Client: An aspartate in one of the target's loops meets both a lysine and a tyrosine of my nanobody. The target is a cupin domain protein from Eubacteriaceae.

Target sequence: MMAIKICAAIIDKEVPMFITNEQDHAFRHGDSGPKYFIHGPKLNFGIARVLPGEVYTAHRHPRMEEDFYVLEGHPTFIIDGKTHVGKPGDFIHMDPGEVHVIKNDTNAPCLYTITTTPFFEEGDKDEVVVDWA

Starting nanobody: EVQLLESGGGEVQPGGSLRLSCAASGFTFGFFTESWYRQAPGKQREWVSTINWKGKTFYAESVKGRFTISRDNAKNTLYLQMSSLRAEDTAVYYCAKKVYDPRDGWPSEVSWGQGTLVTVKP

Backbone model:
């Protein structure tokens, strides 16, 4: 990288207004998982795809609120043990500390937005051991 | 790392049957899914079928009722029994294995095979 520490607008500063298309970003695992379009400073935003039989396993955020908006398919949300089978147009809000699982028990892909606020901070995700078997 | 090797592809007449196999090398701990995908010439790879760690099966609408996914745990092998084959089923078929890390909440490892060609004659 040329200009060290550095090309302020590009390397180490919050980027002002920008436009991007989701097709220019890869899901974490090629065809499934999350992809984020922005991280901070006040929120993170992205989308996630969950394919048939996949599970986004249990976790919670001690500090962040998390919202989902279902774009496609019928994902199953399990929040503190309460189950909801979503559909396009459903909005799901989770307060800090609520343990959640998202899974796809259908034969079609699921797609939903992910919004978290405030900004991501290390330590604001508790791993939750679940009984997978 | 898990290595996956597909076999069983070939040419078949419309309405015919084939059984694809995907042999895995290496152990997998924890939760995982195993899937078949296919890619026709000039097309994007598309999902076909999945079996999860509890044995539950899932199928794309285009193959439901015609294809059956199964697993032989003793042989560490995934199968796709294909029947009532059509010209549009012509593709290279790939197996994939996604292993979940319970701490991450998403698959932590994804392995792909090299593919096996299925050709359904016009």
């Amino acid at each position: 990288m040329m200009a060290i520490k550095i090309c302020a607008a590009i390397i180490d500063k919050e980027v002002p207004m920008f436009i991007t298309n989701e097709q220019d970003h890869a899901f974490r695992h090629g065809d499934s998982g999350p992809k984020y379009f922005i991280h901070g400073p006040k929120l993170n935003f992205g989308i996630a795809r969950v394919l048939p039989g996949e599970v986004y396993t249990a976790h919670r955020h001690p500090r962040m609120e998390e919202d989902f908006y279902v774009l496609e398919g019928h994902p199953t949300f399990i929040i503190d043990g309460k189950t909801h089978v979503g559909k396009p147009g459903d909005f799901i809000h989770m307060d800090p500390g609520e343990v959640h699982v998202i899974k796809n028990d259908t034969n079609a892909p699921c797609l939903y937005t992910i919004t978290t606020t405030p900004f991501f901070e290390e330590g604001d995700k508790d791993e939750v051991v679940v009984d997978w078997a | 790392e898990v290595q996956l090797l597909e076999s069983g592809g070939g040419e078949v007449q419309p309405g015919g049957s084939l059984r694809l196999s995907c042999a895995a090398s290496g152990f997998t701990f924890g939760f995982f899914t195993e899937s078949w995908y296919r890619q026709a010439p000039g097309k994007q790879r598309e999902w076909v079928s999945t079996i999860n760690w509890k044995g539950k099966t899932f199928y794309a609408e285009s193959v439901k009722g015609r294809f059956t996914i199964s697993r032989d745990n003793a042989k560490n092998t995934l199968y796709l029994q294909m029947s009532s084959l059509r010209a549009e089923d012509t593709a290279v078929y790939y197996c994939a294995k996604k292993v979940y890390d319970p701490r991450d909440g998403w698959p932590s490892e994804v392995s792909w095979g090299q593919g096996t060609l299925v050709t359904v004659k016009p």

Consultant: That is target D31, facing binder K98 and Y37, numbered sequentially along each chain rather than by an antibody scheme. Every structure here, and every verdict on binding, is computed rather than measured.

Client: Is binding worse or better with F to K at position 31 of the binder?

Consultant: Predicted to be worse than the start. F31, in CDR1, has no lasting contact with the target, and the lysine variant cannot be placed reliably, so contacts do not explain the loss.

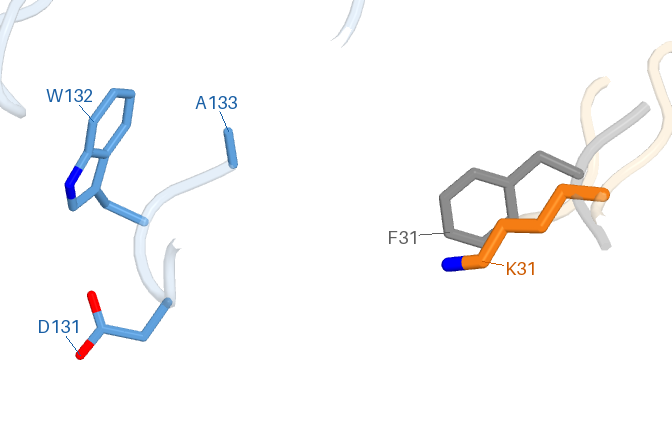
F to K at position 31, with the old side chain gray, the new one orange, and target D131, W132 and A133 blue. The close-ups each come from a single predicted structure, whose polar contacts are dashed; only those that persist from model to model count as bonds in the text.

Client: Does K to N at position 98 cost us any binding?

Consultant: Yes, a loss is predicted. K98, in CDR3, forms salt bridges with target D31 and E54 and a hydrogen bond to S32. The variant's pose is uncertain, but a short, neutral asparagine probably cannot replace a positive charge between two acids.

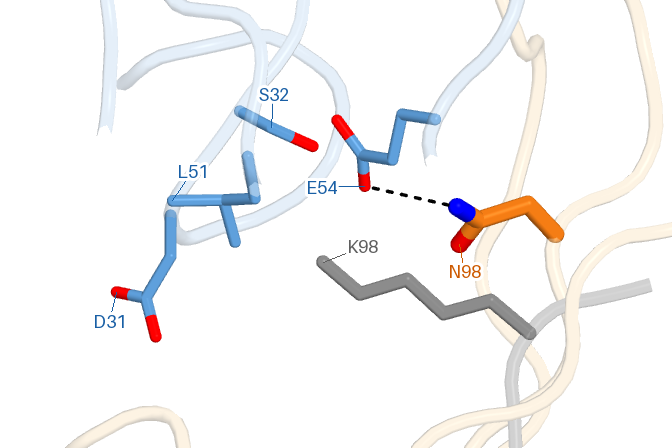
K to N at position 98, with target D31, S32 and E54.

Client: Is K to M at position 98 expected to increase affinity?

Consultant: No; a large decrease is expected, and no dependable pose emerges. Methionine has much of lysine's reach but cannot form its salt bridges, which suggests that length alone does not satisfy this acidic patch.

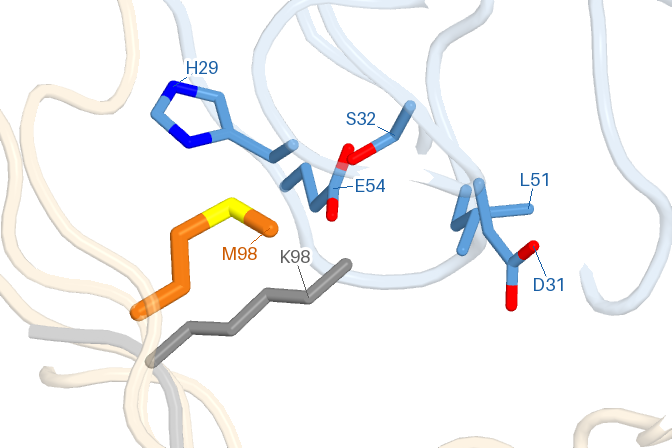
K to M at position 98, with target H29, D31, S32 and E54.

Client: How does a variant with F to M at position 58 and D to N at position 104 compare with the running best?

Consultant: It is predicted to bind far more weakly. F58, in CDR2, rests against target P52, G53, D105 and T106, while binder D104 pairs with target R28 and makes a backbone hydrogen bond to K125. The new contacts are unresolved; losing the ring, the charge or both could be responsible.

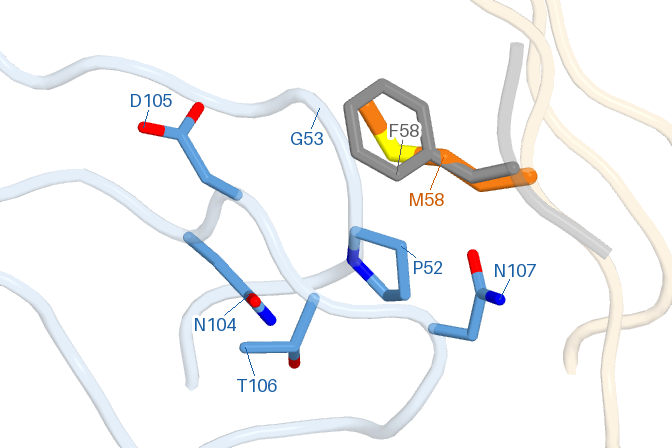
F to M at position 58, with target P52, G53, D105 and T106.

Client: After F to L at position 31 and T to V at position 33, does the nanobody bind more or less avidly?

Consultant: Less avidly, the predictions suggest. Binder F31 has no steady partner, and T33 only grazes target G53. Without a trustworthy pose for the variant, neither edit can be singled out.

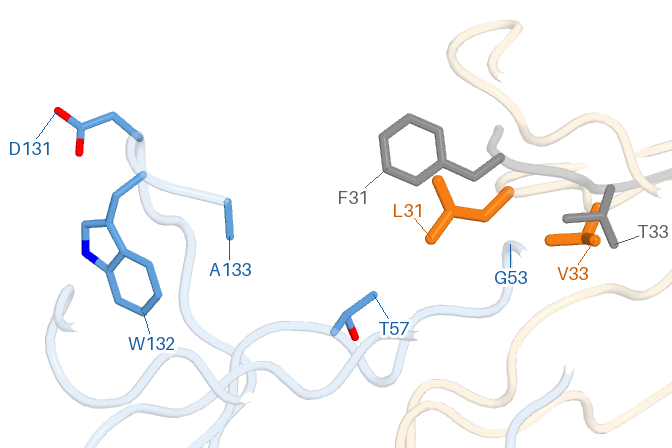
F to L at position 31 and T to V at position 33, with target G53, T57 and W132.

Client: Is binding worse or better with T to R at position 33?

Consultant: Worse, as modelled. A long, charged arginine may fit poorly where threonine just brushes target G53, though the variant's placement is too uncertain to tell.

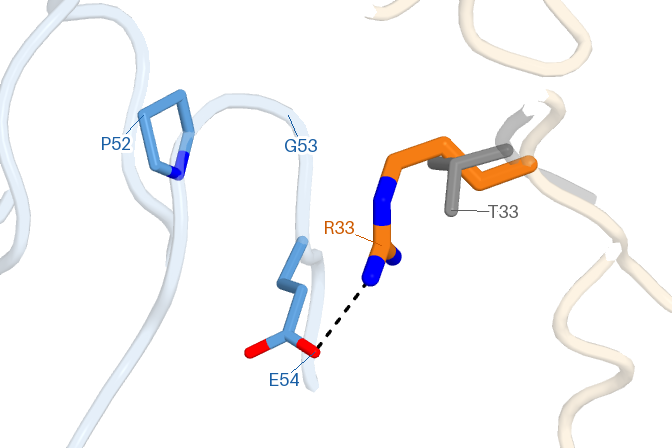
T to R at position 33, with target P52, G53 and E54.

Client: Does V to P at position 110 cost us anything?

Consultant: No, it brings a large predicted gain and becomes the running best. Valine leans on target H29, whereas proline only skims H29 and D31. Elsewhere in CDR3, D104 gains a hydrogen bond to target H29, W106 settles against that histidine, and Y100 reaches target T57. Binder Y37 and P107 lose their packing against D31 and H29, respectively. Proline restricts the backbone, so it may hold CDR3 in a shape that suits the site.

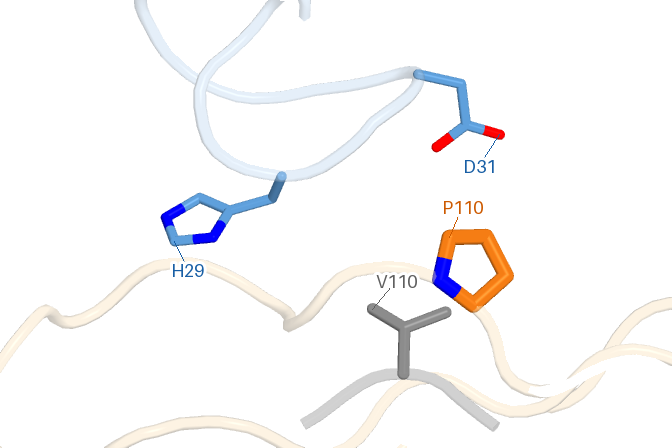
V to P at position 110, with target H29 and D31.

Client: Should N to Y at position 52 increase affinity?

Consultant: No; a large decrease is expected. N52, in CDR2, lightly touches target G53. The tyrosine lies against target V55, and binder W53 loses its own contact there, so the added ring seems to displace a useful neighbour.

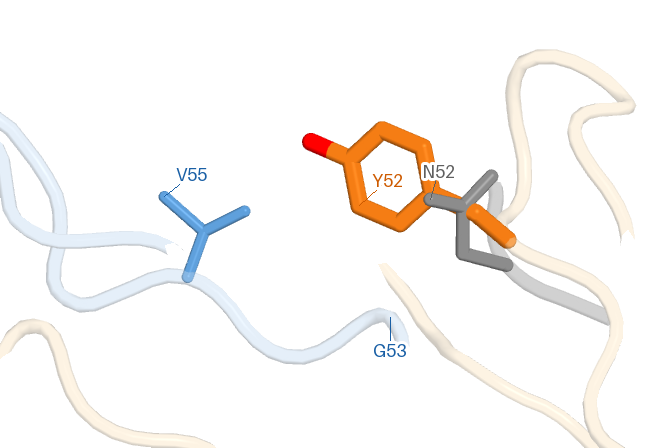
N to Y at position 52, with target G53 and V55.

Client: Compare the variant carrying Y to Q at position 59 and Y to F at position 100 with the running best.

Consultant: Its computed binding is weaker. Position 59 keeps its backbone hydrogen bond to target N107. F100 still meets target T57 but loses tyrosine's packing against V55 and its hydrogen bond to that residue's backbone. Binder Y37 also loses its bond to target D31, while P110 gains contact there. The missing hydroxyl is a plausible cause, but the edits are not separated.

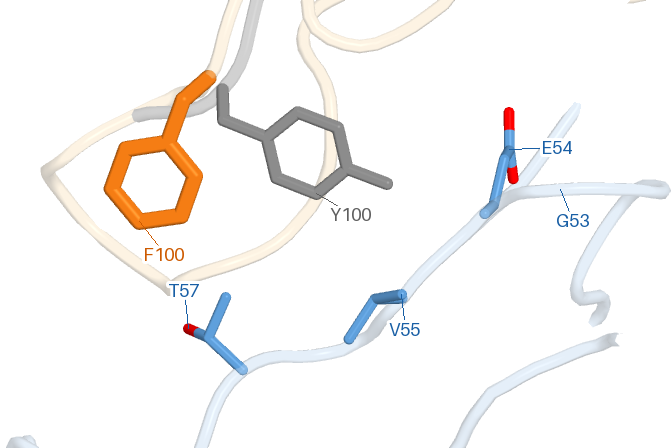
Y to F at position 100, with target E54, V55 and T57.

Client: After W to Y at position 53 and W to F at position 106, is binding more or less avid?

Consultant: More avid, by prediction, and both edits carry forward. Y53 keeps tryptophan's contact with target V55. F106 retains target H29, G33, V50 and Y56, trading P34 and A48 for S32, E54 and V55. Binder N52 now nestles against target G53, while D104 loses a salt bridge to target K125. Smaller rings may seat more comfortably, though neither edit alone can take the credit.

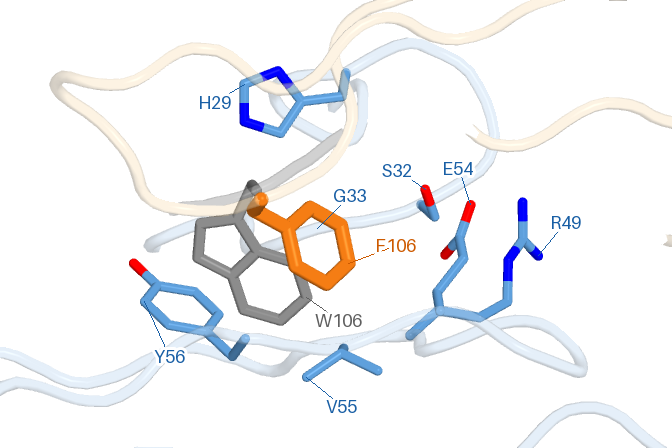
W to F at position 106, with target H29, S32, G33, E54, V55 and Y56.

Client: Is binding worse or better with G to S at position 30?

Consultant: Far worse, in the prediction. Neither residue at this CDR1 position steadily touches the target. Yet binder D104 and G105 lose their hydrogen bonds to target H29, K125 and T57, despite new packing by binder F32 and P107. Glycine may permit a backbone shape that indirectly supports CDR3.

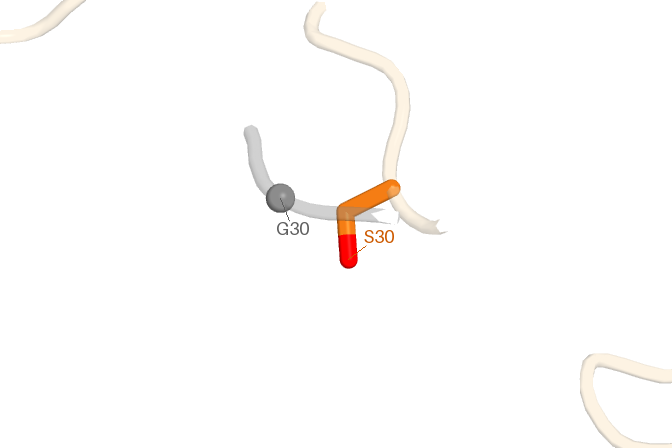
G to S at position 30, with the old binder laid onto the new pose.

Client: Do Y to H at position 59 and F to I at position 106 cost us binding?

Consultant: Yes, a large loss is predicted. Y59 bonds to target N107 through its backbone, and F106 lies between the target's H29 loop and the strand bearing Y56. Branched isoleucine may fill that space poorly, but the variant has no clear pose and the histidine could contribute.

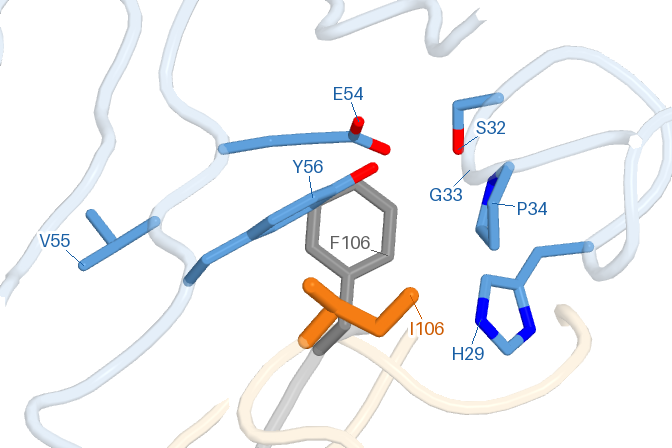
F to I at position 106, with target H29, G33, E54 and Y56.

Client: Are F to V at position 58 and D to T at position 104 expected to raise affinity?

Consultant: No; a steep drop is expected. F58 covers the target's P52 and G53, and D104 hydrogen-bonds to target H29 and K125. Valine offers less surface and threonine lacks the charge. Either might matter, and the new arrangement cannot be established.

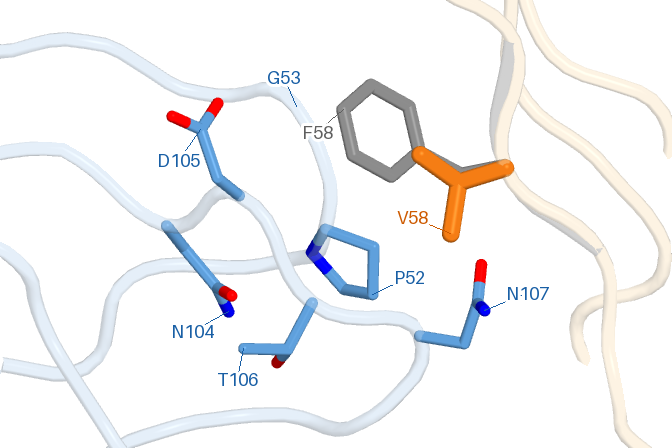
F to V at position 58, laid onto the earlier design's pose, with target P52, G53, D105 and T106.

Client: How does the variant with Y to V at position 53 and Y to G at position 59 bind, relative to the running best?

Consultant: More weakly, as modelled. V53 loses the ring's contact with target V55, while G59 preserves the backbone bond to target N107. The pose shifts: binder Y100 lets go of target V55 and T57, and D104 of H29, although binder F32 and P107 gain contacts. Shorter reach at 53 or a looser backbone at 59 could be behind this.

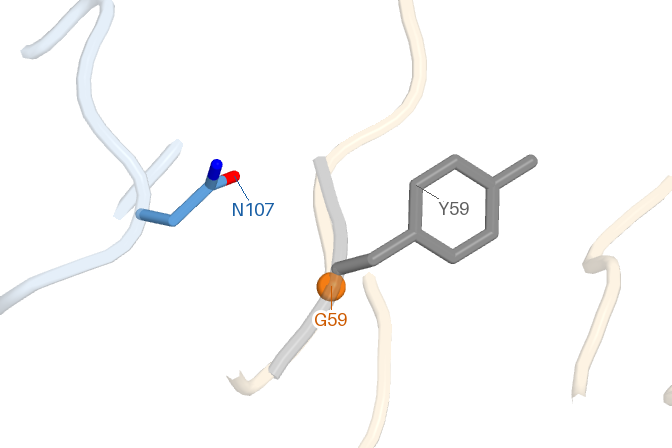
Y to G at position 59, with target N107.

Client: After T to V at position 33 alone, is binding more or less avid?

Consultant: Far less avid, by prediction. Neither side chain holds a steady target contact here, and binder Y100 loses its packing against target T57. Valine is about threonine's size, so the hydroxyl may matter within the nanobody, but the contacts hardly explain so large a loss.

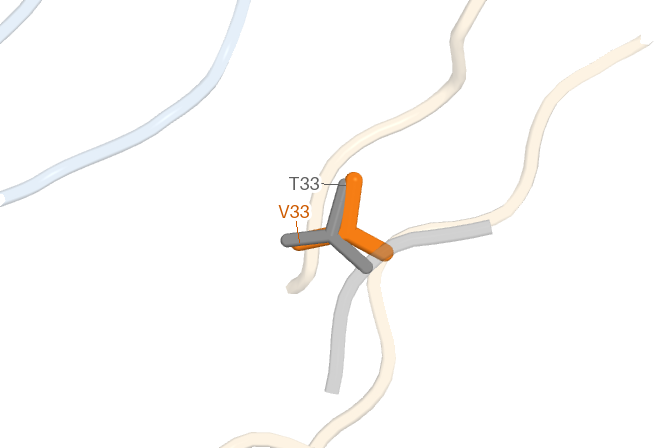
T to V at position 33 of the binder.

Client: Is binding worse or better with F to Y at position 29?

Consultant: Neither; predicted binding is about the same, and the running best keeps F29. Neither ring engages the target, which may be why the added hydroxyl is tolerated.

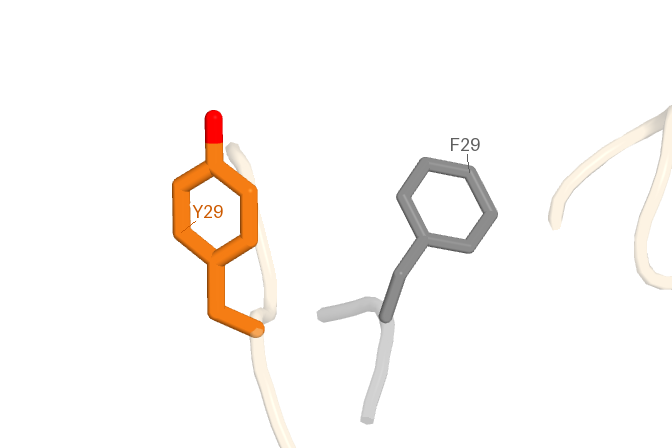
F to Y at position 29 of the binder.

Client: Which design comes out best overall?

Consultant: The one combining V to P at position 110, W to Y at position 53 and W to F at position 106. It is predicted to bind far better than the start, with a confidently modelled interface.

Its sequence: EVQLLESGGGEVQPGGSLRLSCAASGFTFGFFTESWYRQAPGKQREWVSTINYKGKTFYAESVKGRFTISRDNAKNTLYLQMSSLRAEDTAVYYCAKKVYDPRDGFPSEPSWGQGTLVTVKP

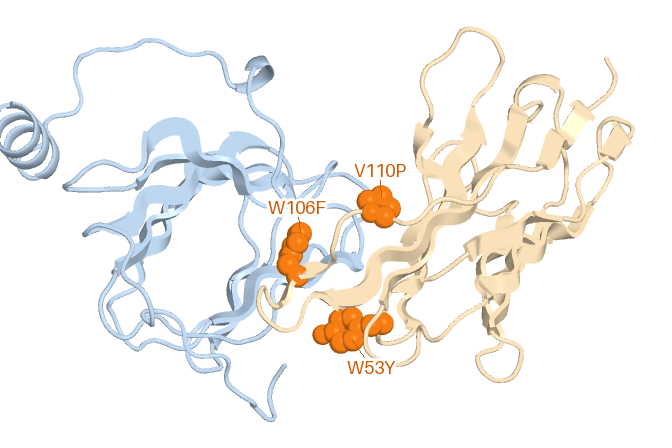
The whole complex, with the target pale blue, the binder pale orange and the side chains that differ from the start as orange spheres.

Client: What does this target want from a binder?

Consultant: The predictions favor a positive charge surrounded by well-fitted aromatic rings. In CDR3, that means K98 between target D31 and E54, Y100 offering its hydroxyl to the backbone of target V55, and F106 between target H29 and Y56. Binder D104 and G105 add hydrogen bonds, and P110 probably steadies the loop.

In CDR2, they favor Y53 against target V55, F58 over target P52 and G53, and a compact N52. Binder K56 pairs with target D105, while framework Y37 meets target D31, and W47 and Y59 meet N107. The preferences at 53, 58, 59, 100, 104 and 106 are less certain, because they rest on paired edits.

The predictions argue against neutralizing position 98, crowding position 52 or trading interface rings for aliphatic side chains. They also favor keeping binder G30, F31 and T33, since a residue that scarcely meets the target can still be costly to change.